# Side-chain swaps in a minibinder against an archaeal MoaD family protein

Target, an archaeal MoaD family protein: MIHIQVRVFATLRKYLPAEFTLKIKKGTEIGKLFNLIFNRFPEAKESITSETEKDLYSRYILLKNGRNIVHLEKKKTILEKGDTISIFPPIGGGQLPTVSSF

Starting binder, 77 residues: QEFGLNADSEKILYQAGQDYDRAEANKSKLTIKEVERLKTRYTKLIAKNPDISKDTIDAVFSMLMTLLQIAEKAEAQ

The two are predicted to dock like this:
């Protein structure tokens, strides 16, 4: 088991703590991250998943240690011991590139 | 260039998160002018710290754009 730090920003702080740690299996892909978050904070799931139920990785910005996962292995990016994962909701007028298009 | 989370990127993310929270807590009084001052401050800070990753910069500005939408709504009331 390894520990990672998760930080959420902006409107996500209405539903989740600003910072928290997750204990995860070594080799876990970031594509599992929202499932792990919702297992720990089940009431946040409904508030974060929209009526569209689109892939959350297409809507949200995820940085692994300051680098957007679209520049890494996307949803297959491996989480490593001591990683800081920062999560930001989309803005209304435009959307940064996402990993959902796989 | 890829980066990892360096000290400058960590500081600017931390500060932007705090600035967002303060503005959100006072959202009924948030003005467009206040958000523009934040944008100017972060633009200058980024210019002085070239090691801040582009992905971090984009995330900071996405939060500022959300604040702008909030301020626009508050001023329209």
């Amino acid at each position: 088991m390894i520990h990672i730090q998760v930080r959420v920003f902006a409107t996500l702080r209405k539903y989740l703590p600003a910072e928290f740690t997750l204990k995860i299996k070594k080799g876990t892909e970031i594509g599992k991250l929202f499932n792990l978050i919702f297992n720990r904070f089940p009431e946040a799931k409904e508030s974060i998943t929209s009526e569209t139920e689109k892939d959350l990785y297409s809507r949200y910005i995820l940085l692994k240690n300051g680098r957007n996962i679209v520049h890494l292995e996307k949803k297959k990016t491996i989480l490593e011991k001591g990683d800081t994962i920062s999560i930001f909701p989309p803005i209304g007028g435009g959307q940064l590139p996402t990993v959902s298009s796989f | 260039q890829e980066f990892g989370l360096n000290a400058d990127s960590e500081k600017i993310l931390y500060q932007a998160g705090q600035d967002y929270d303060r503005a959100e807590a006072n959202k009924s009084k948030l003005t467009i002018k206040e958000v523009e001052r934040l944008k100017t401050r972060y633009t200058k800070l980024i210019a002085k710290n070239p090691d801040i990753s582009k992905d971090t910069i984009d995330a900071v500005f996405s939060m500022l754009m959300t604040l702008l939408q909030i301020a626009e709504k508050a001023e329209a009331q």

The site included the target's hydrophobic Phe9, Leu63, Phe88 and Ile91, a polar loop from Asn65 to Asn68, and the basic Arg7 and Arg13. The binder faced it with helices 1 and 3. All complexes were modeled, and the binding outcomes drawn from them are predictions, not measurements.

Swaps always refer to the binder. Each mutant was made from the running best and compared with it.

## Glu10→Asp + Glu24→Ser + Asp58→Glu

This mutant gave a large predicted loss. In helix 1, Glu10 and Glu24 had formed salt bridges with target Arg7 and Lys14, while Asp58 had no steady contact. The mutant could not be placed confidently, leaving the cause unresolved.

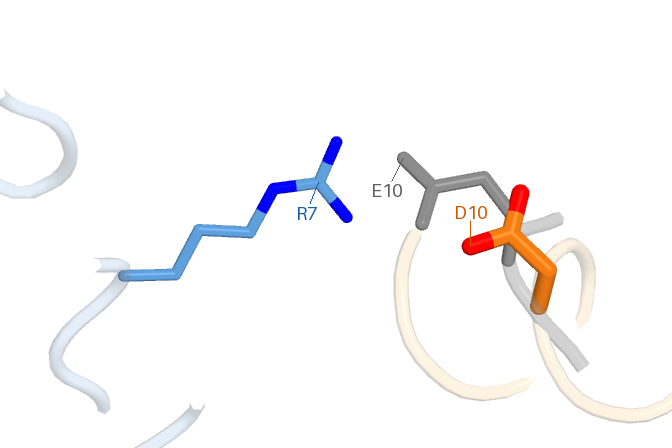
Glu10→Asp near target Arg7, with the old side chain gray, the new one orange and target residues blue. Dashes in these pictures mark polar contacts in a single prediction; the text counts only contacts that most of the models share.

## Glu10→Asn + Asp58→Ser

A predicted gain made this pair the running best. In place of the salt bridge, Asn10 hydrogen-bonded through backbone to target Arg7, bonded to Asn65 and packed against Asn65 and Thr84. Ser58, in helix 3, met target Leu96. Neutral side chains may suit these uncharged neighbors better than carboxylates.

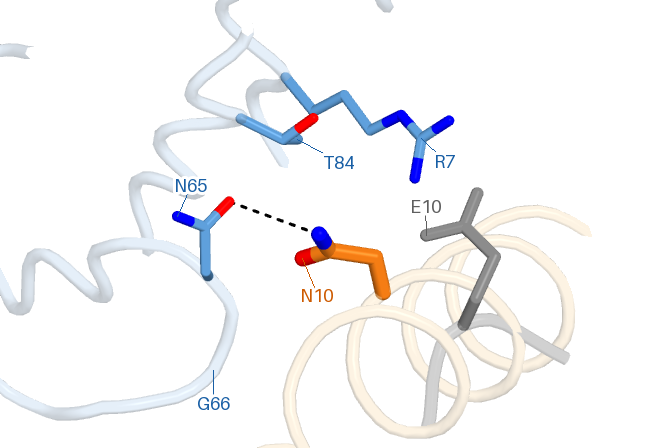
Glu10→Asn with target Arg7, Asn65, Gly66 and Thr84.

## Ser9→Asn + Thr56→Val + Phe61→Tyr

These swaps produced a predicted gain and were carried forward. Val56 packed on target Gly66, where threonine had hydrogen-bonded to the backbone. Tyr61 reached target Val99 and Phe102, whereas phenylalanine had no steady partner, and Asn9 made no lasting contact. Added nonpolar packing may have helped, although the binder also shifted.

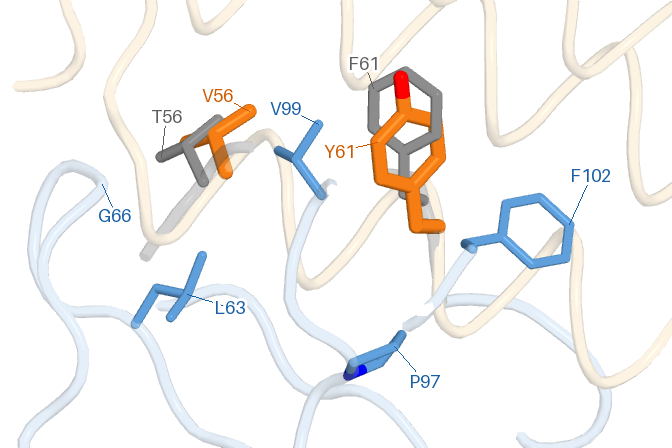
Thr56→Val and Phe61→Tyr with target Gly66, Val99 and Phe102.

## Phe3→Pro + Lys39→Arg + Ser62→Lys

The predicted loss was large. Arg39, in helix 2, lost lysine's hydrogen bond to the target Phe102 backbone, and position 3 remained unengaged. Ser62 had touched target Ile91 and Pro97; Lys62 lay among Ile61, Ile91 and Leu96, plausibly a poor environment for a charge.

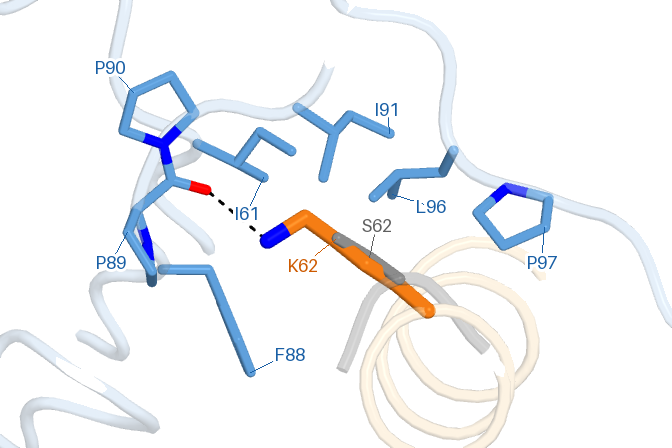
Ser62→Lys with target Ile61, Ile91, Leu96 and Pro97.

## Glu24→Leu + Tyr61→Gln + Ser62→Leu

This combination also brought a large predicted loss. Leu24 gave up the salt bridge to target Lys14, Gln61 kept target Phe102 but lost Val99, and Leu62 moved to target Phe88. Both larger residues tried at 62 accompanied a shifted binder, suggesting limited room there.

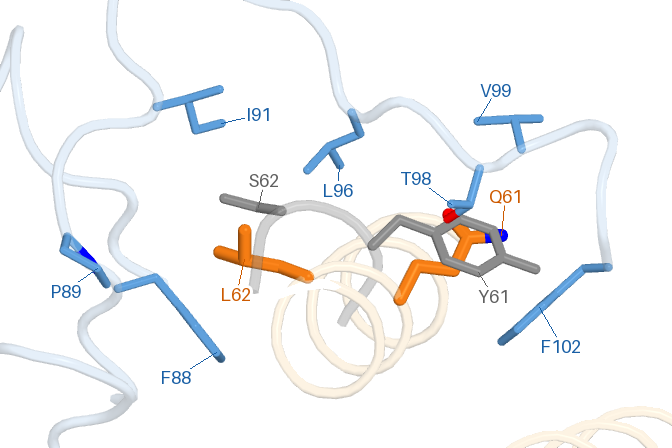
Ser62→Leu and Tyr61→Gln with target Phe88, Ile91, Val99 and Phe102.

## Asp21→Thr + Met63→Gln

A large loss was predicted. Thr21 replaced a salt bridge to target Arg13 with a hydrogen bond. Met63 had packed on target Phe9, Ala10 and Phe88, and Gln63 kept only the two rings. Placing a polar amide against aromatic surface was a likely cost.

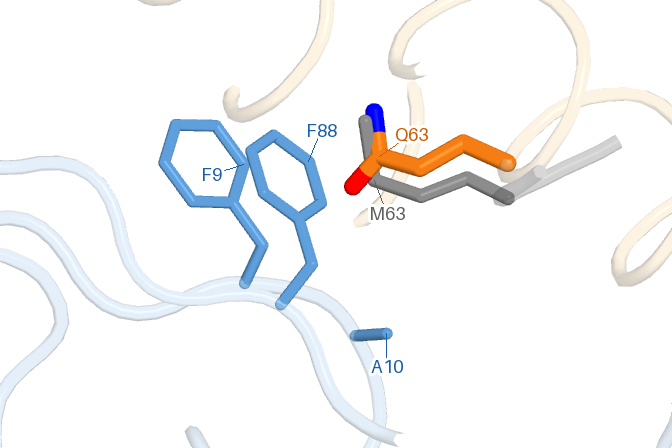
Met63→Gln with target Phe9, Ala10 and Phe88.

## Phe3→Tyr + Asp55→Gly + Met63→Arg

The mutant showed a large predicted loss and had no reliable placement. Asp55 had packed on target Arg67 and Asn68 and hydrogen-bonded to His71 and the Asn68 backbone. Glycine lacks the side chain for that role, and Arg63 would bring charge to the aromatic patch. Either could have contributed.

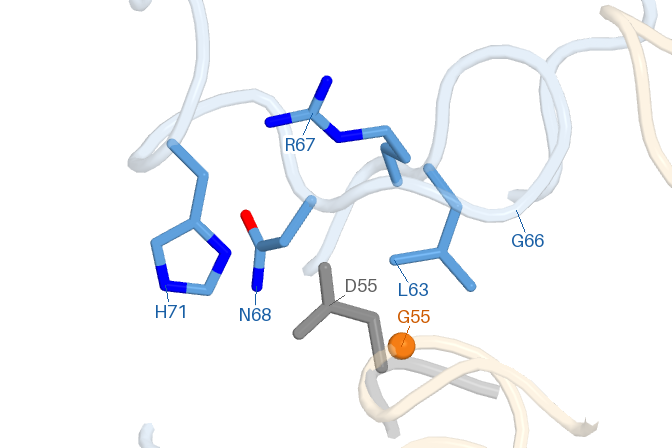
Asp55→Gly, laid onto the earlier pose, with target Arg67, Asn68 and His71.

## Asn6→Ile + Ala59→Leu

Together these gave a large predicted loss. Leu59 added target Leu63 to alanine's contact with Phe88, and neither residue at 6 made steady contact. The binder shifted, but the contacts offered no clear explanation.

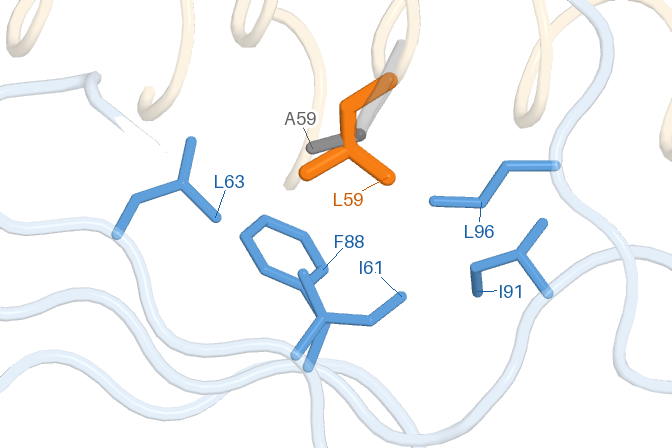
Ala59→Leu with target Leu63, Phe88 and Ile91.

## Asn10→Gln + Ser58→Asp + Ala59→Met

The outcome was a large predicted loss, with the binding position uncertain. The swaps lengthened the amide bonded to target Arg7, restored a charge beside target Leu96 and added bulk at target Phe88. Their effects could not be separated.

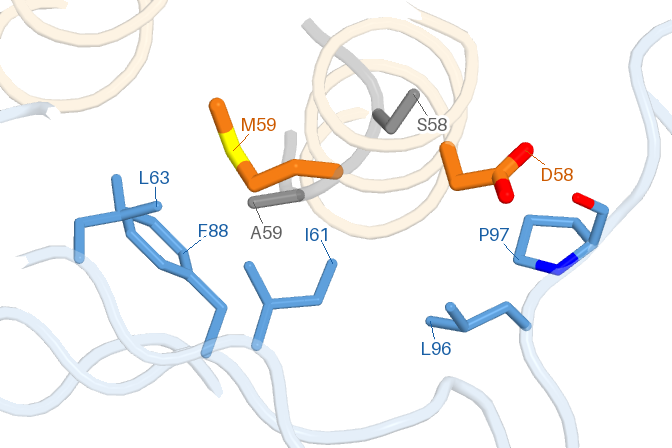
Ala59→Met and Ser58→Asp with target Leu63, Phe88 and Leu96.

## Ile57→Pro + Met63→Phe + Leu68→Lys

This mutant registered a predicted loss. Phe63 kept target Phe9 and Phe88 and exchanged Ala10 for Ile91. Positions 57 and 68 lost their glancing contacts with target Val99 and Phe102. Proline, lacking a backbone NH, may also have strained helix 3.

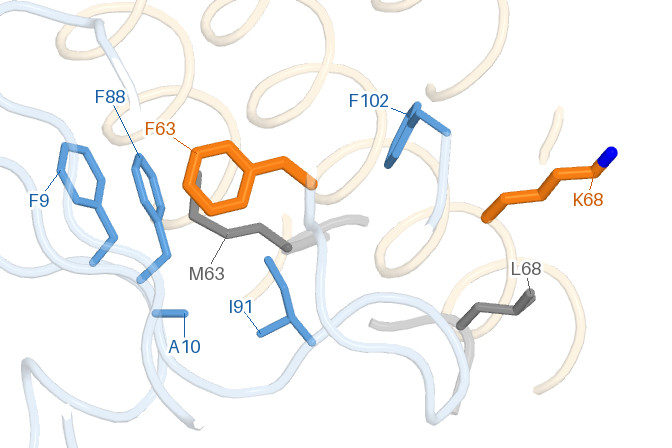
Met63→Phe and Leu68→Lys with target Phe9, Phe88, Ile91 and Phe102.

## Phe3→Tyr + Tyr20→Phe

These conservative swaps caused a large predicted loss. Phe20 packed on target Ala10 as tyrosine had, and Tyr3 stayed free of steady contact. The binder moved, but the contacts did not account for the result.

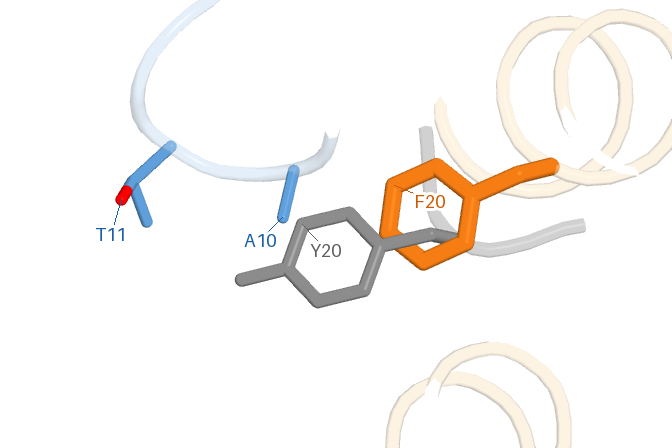
Tyr20→Phe with target Ala10 and Thr11.

## Phe3→Trp + Asp55→Glu + Leu64→Ile

A large predicted loss followed, and no dependable complex emerged. Glu55 kept the charge, but its extra methylene may have spoiled the fit to target Asn68 and His71. Ile64 also introduced β-branching where leucine had met target Phe102.

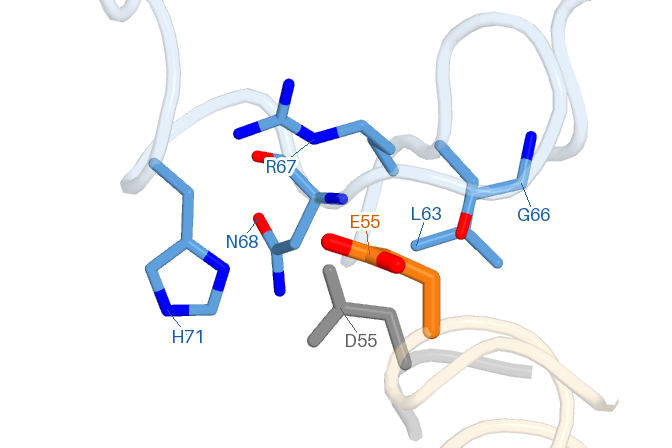
Asp55→Glu, laid onto the earlier pose, with target Arg67, Asn68 and His71.

## Gln1→Asp + Phe3→Thr + Met65→Trp

Here too the predicted loss was large. Trp65 kept methionine's contact with target Phe102 but traded Ile91 for Pro97, perhaps because the rigid ring fitted poorly. Positions 1 and 3 had no steady target contact before or after.

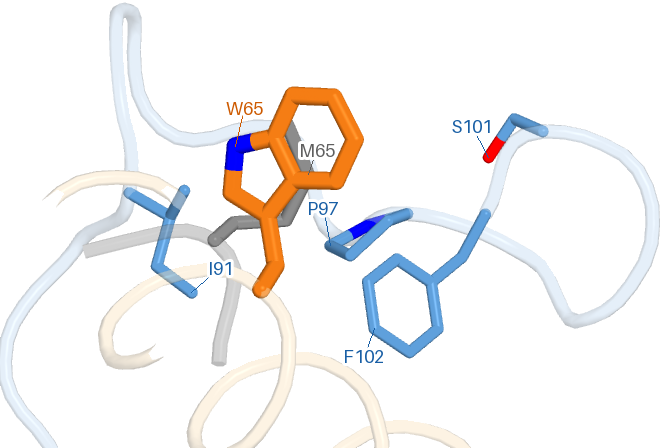
Met65→Trp with target Ile91, Pro97 and Phe102.

## Phe3→Tyr + Leu5→Ile + Gly17→Leu

The three swaps led to a large predicted loss and an uncertain placement. Leu5 had packed on target Asn65 and Thr84. Gly17 had grazed target Phe9 and Arg13, so a leucine there may have held helix 1 away.

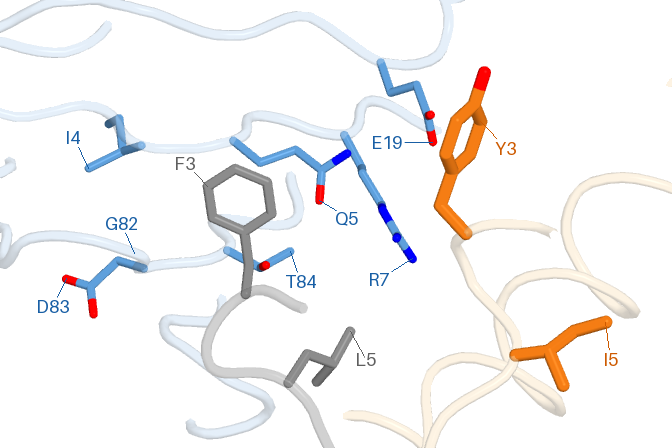
Leu5→Ile and Phe3→Tyr, laid onto the earlier pose, with target Arg7, Glu19 and Thr84.

## Gly17→Glu + Gln18→Trp

This pair incurred a large predicted loss, again without a trustworthy pose. Both original residues had only brushed target Arg13. Glutamate could in principle pair with it, but the added bulk probably outweighed any attraction.

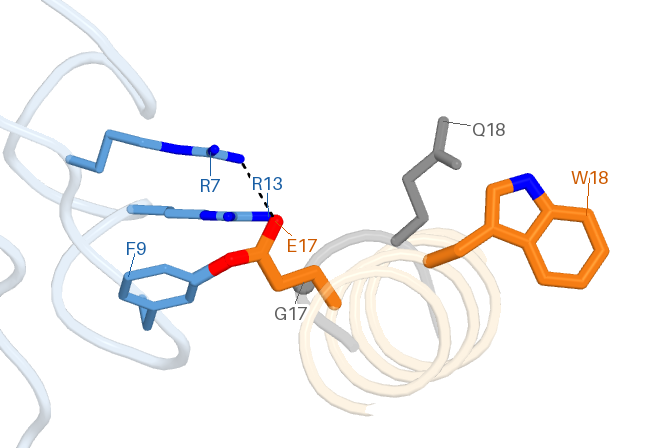
Gly17→Glu and Gln18→Trp with target Arg7, Phe9 and Arg13.

## Gln1→Lys + Leu5→Arg + Met63→Ala

The predicted loss was large, and the binder's position was unresolved. Ala63 would remove most of methionine's reach toward target Phe9 and Phe88. Arg5 replaced the leucine on target Asn65 and Thr84 with a charge that target Arg7 might repel.

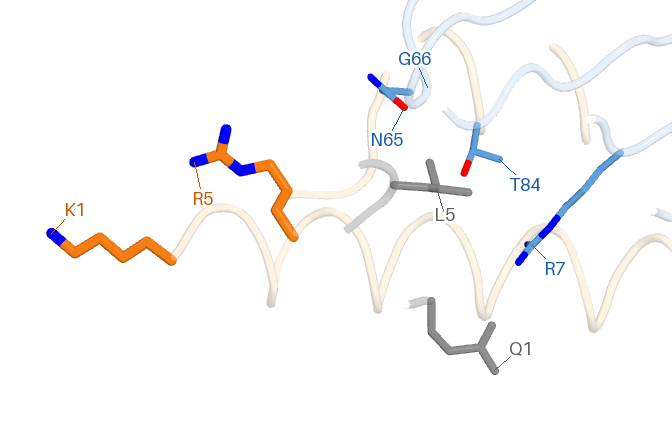
Leu5→Arg and Gln1→Lys, laid onto the earlier pose, with target Arg7, Asn65 and Thr84.

## Leu13→Ile + Glu24→Leu + Ala59→Leu

A predicted gain established a new running best. Ile13 kept target Phe9 and Phe88 and added Leu63, Leu59 stayed on Phe88, and Leu24 surrendered the salt bridge to target Lys14. As the binder shifted, its Asn6 and Asn9 engaged target Asn65.

Fuller hydrophobic packing may have outweighed the lost charge pair. Leu24 and Leu59 had each appeared in losing mutants, so their value may depend on the accompanying swaps.

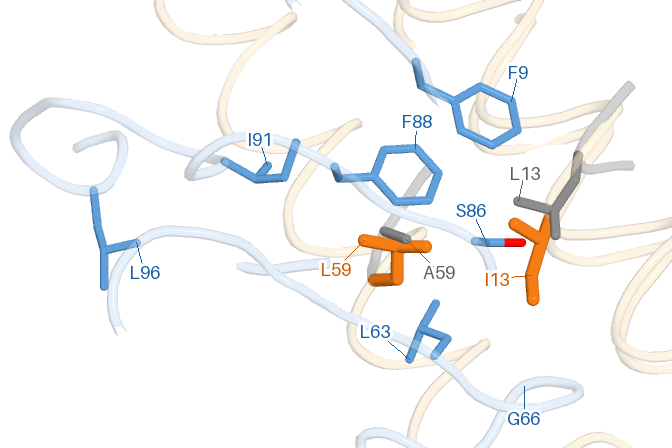
Leu13→Ile and Ala59→Leu with target Phe9, Leu63 and Phe88.

## Asp21→Thr + Thr66→Tyr

This mutant gave a predicted gain and was kept. Thr21 retained the hydrogen bond to the target Ala10 backbone and packed on Ala10 and Arg13 in place of the salt bridge. Tyr66 lost threonine's bond to the target Gly92 backbone but covered both Ile91 and Gly92. Binder Tyr14 also gained a hydrogen bond to target Glu19.

Broader packing plausibly helped. Thr21's presence here also pointed to Gln63 as the likelier cause of their earlier joint loss.

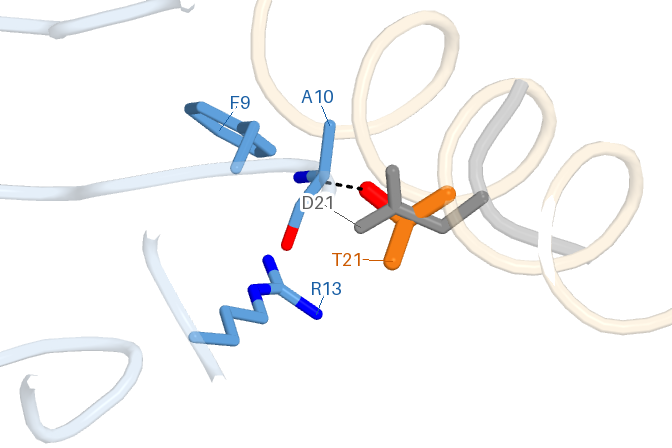
Asp21→Thr with target Phe9, Ala10 and Arg13.

## The resulting design

The last mutant was the overall best, with a confidently modeled interface and a large predicted gain over the start.

Final binder: QEFGLNADNNKIIYQAGQDYTRALANKSKLTIKEVERLKTRYTKLIAKNPDISKDVISLVYSMLMYLLQIAEKAEAQ

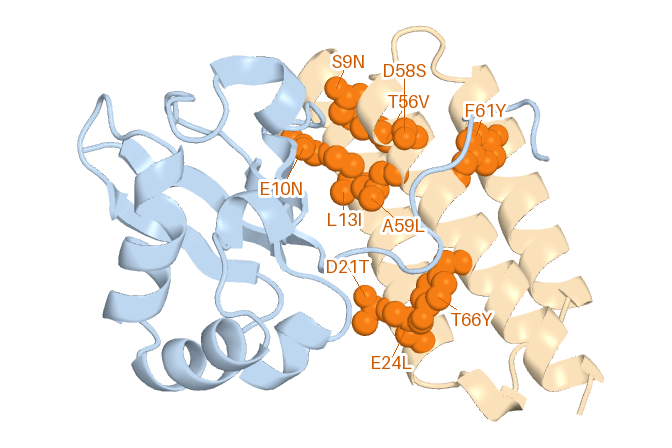
The final complex, with the target pale blue, the binder pale orange and side chains differing from the start as orange spheres.

## What the predictions favor

Every mutant combined swaps, so these preferences are inferences. At the center, the predictions favor aliphatic binder side chains, Ile13, Leu59 and Met63, against target Phe88 and its neighbors Leu63 and Ile91. Binder Tyr20 and Tyr66 extend the cover over target Ile91.

Around this core they favor short hydrogen-bonding residues: binder Asn9 and Asn10 at target Asn65, Ser53 at the Gly66 backbone, Asp55 at Asn68 and His71, and Thr21 at the Ala10 backbone. Binder Val56 packs on target Gly66, and Tyr14 bonds to target Glu19. The starting salt bridges proved dispensable.

Changes to avoid include bulk at binder Gly17 and Ser62, polar or very small residues at 63, replacement of Asp55 and proline within helix 3. Every mutant that altered binder Phe3 also showed a predicted loss despite its lack of steady target contact, so it is best left in place.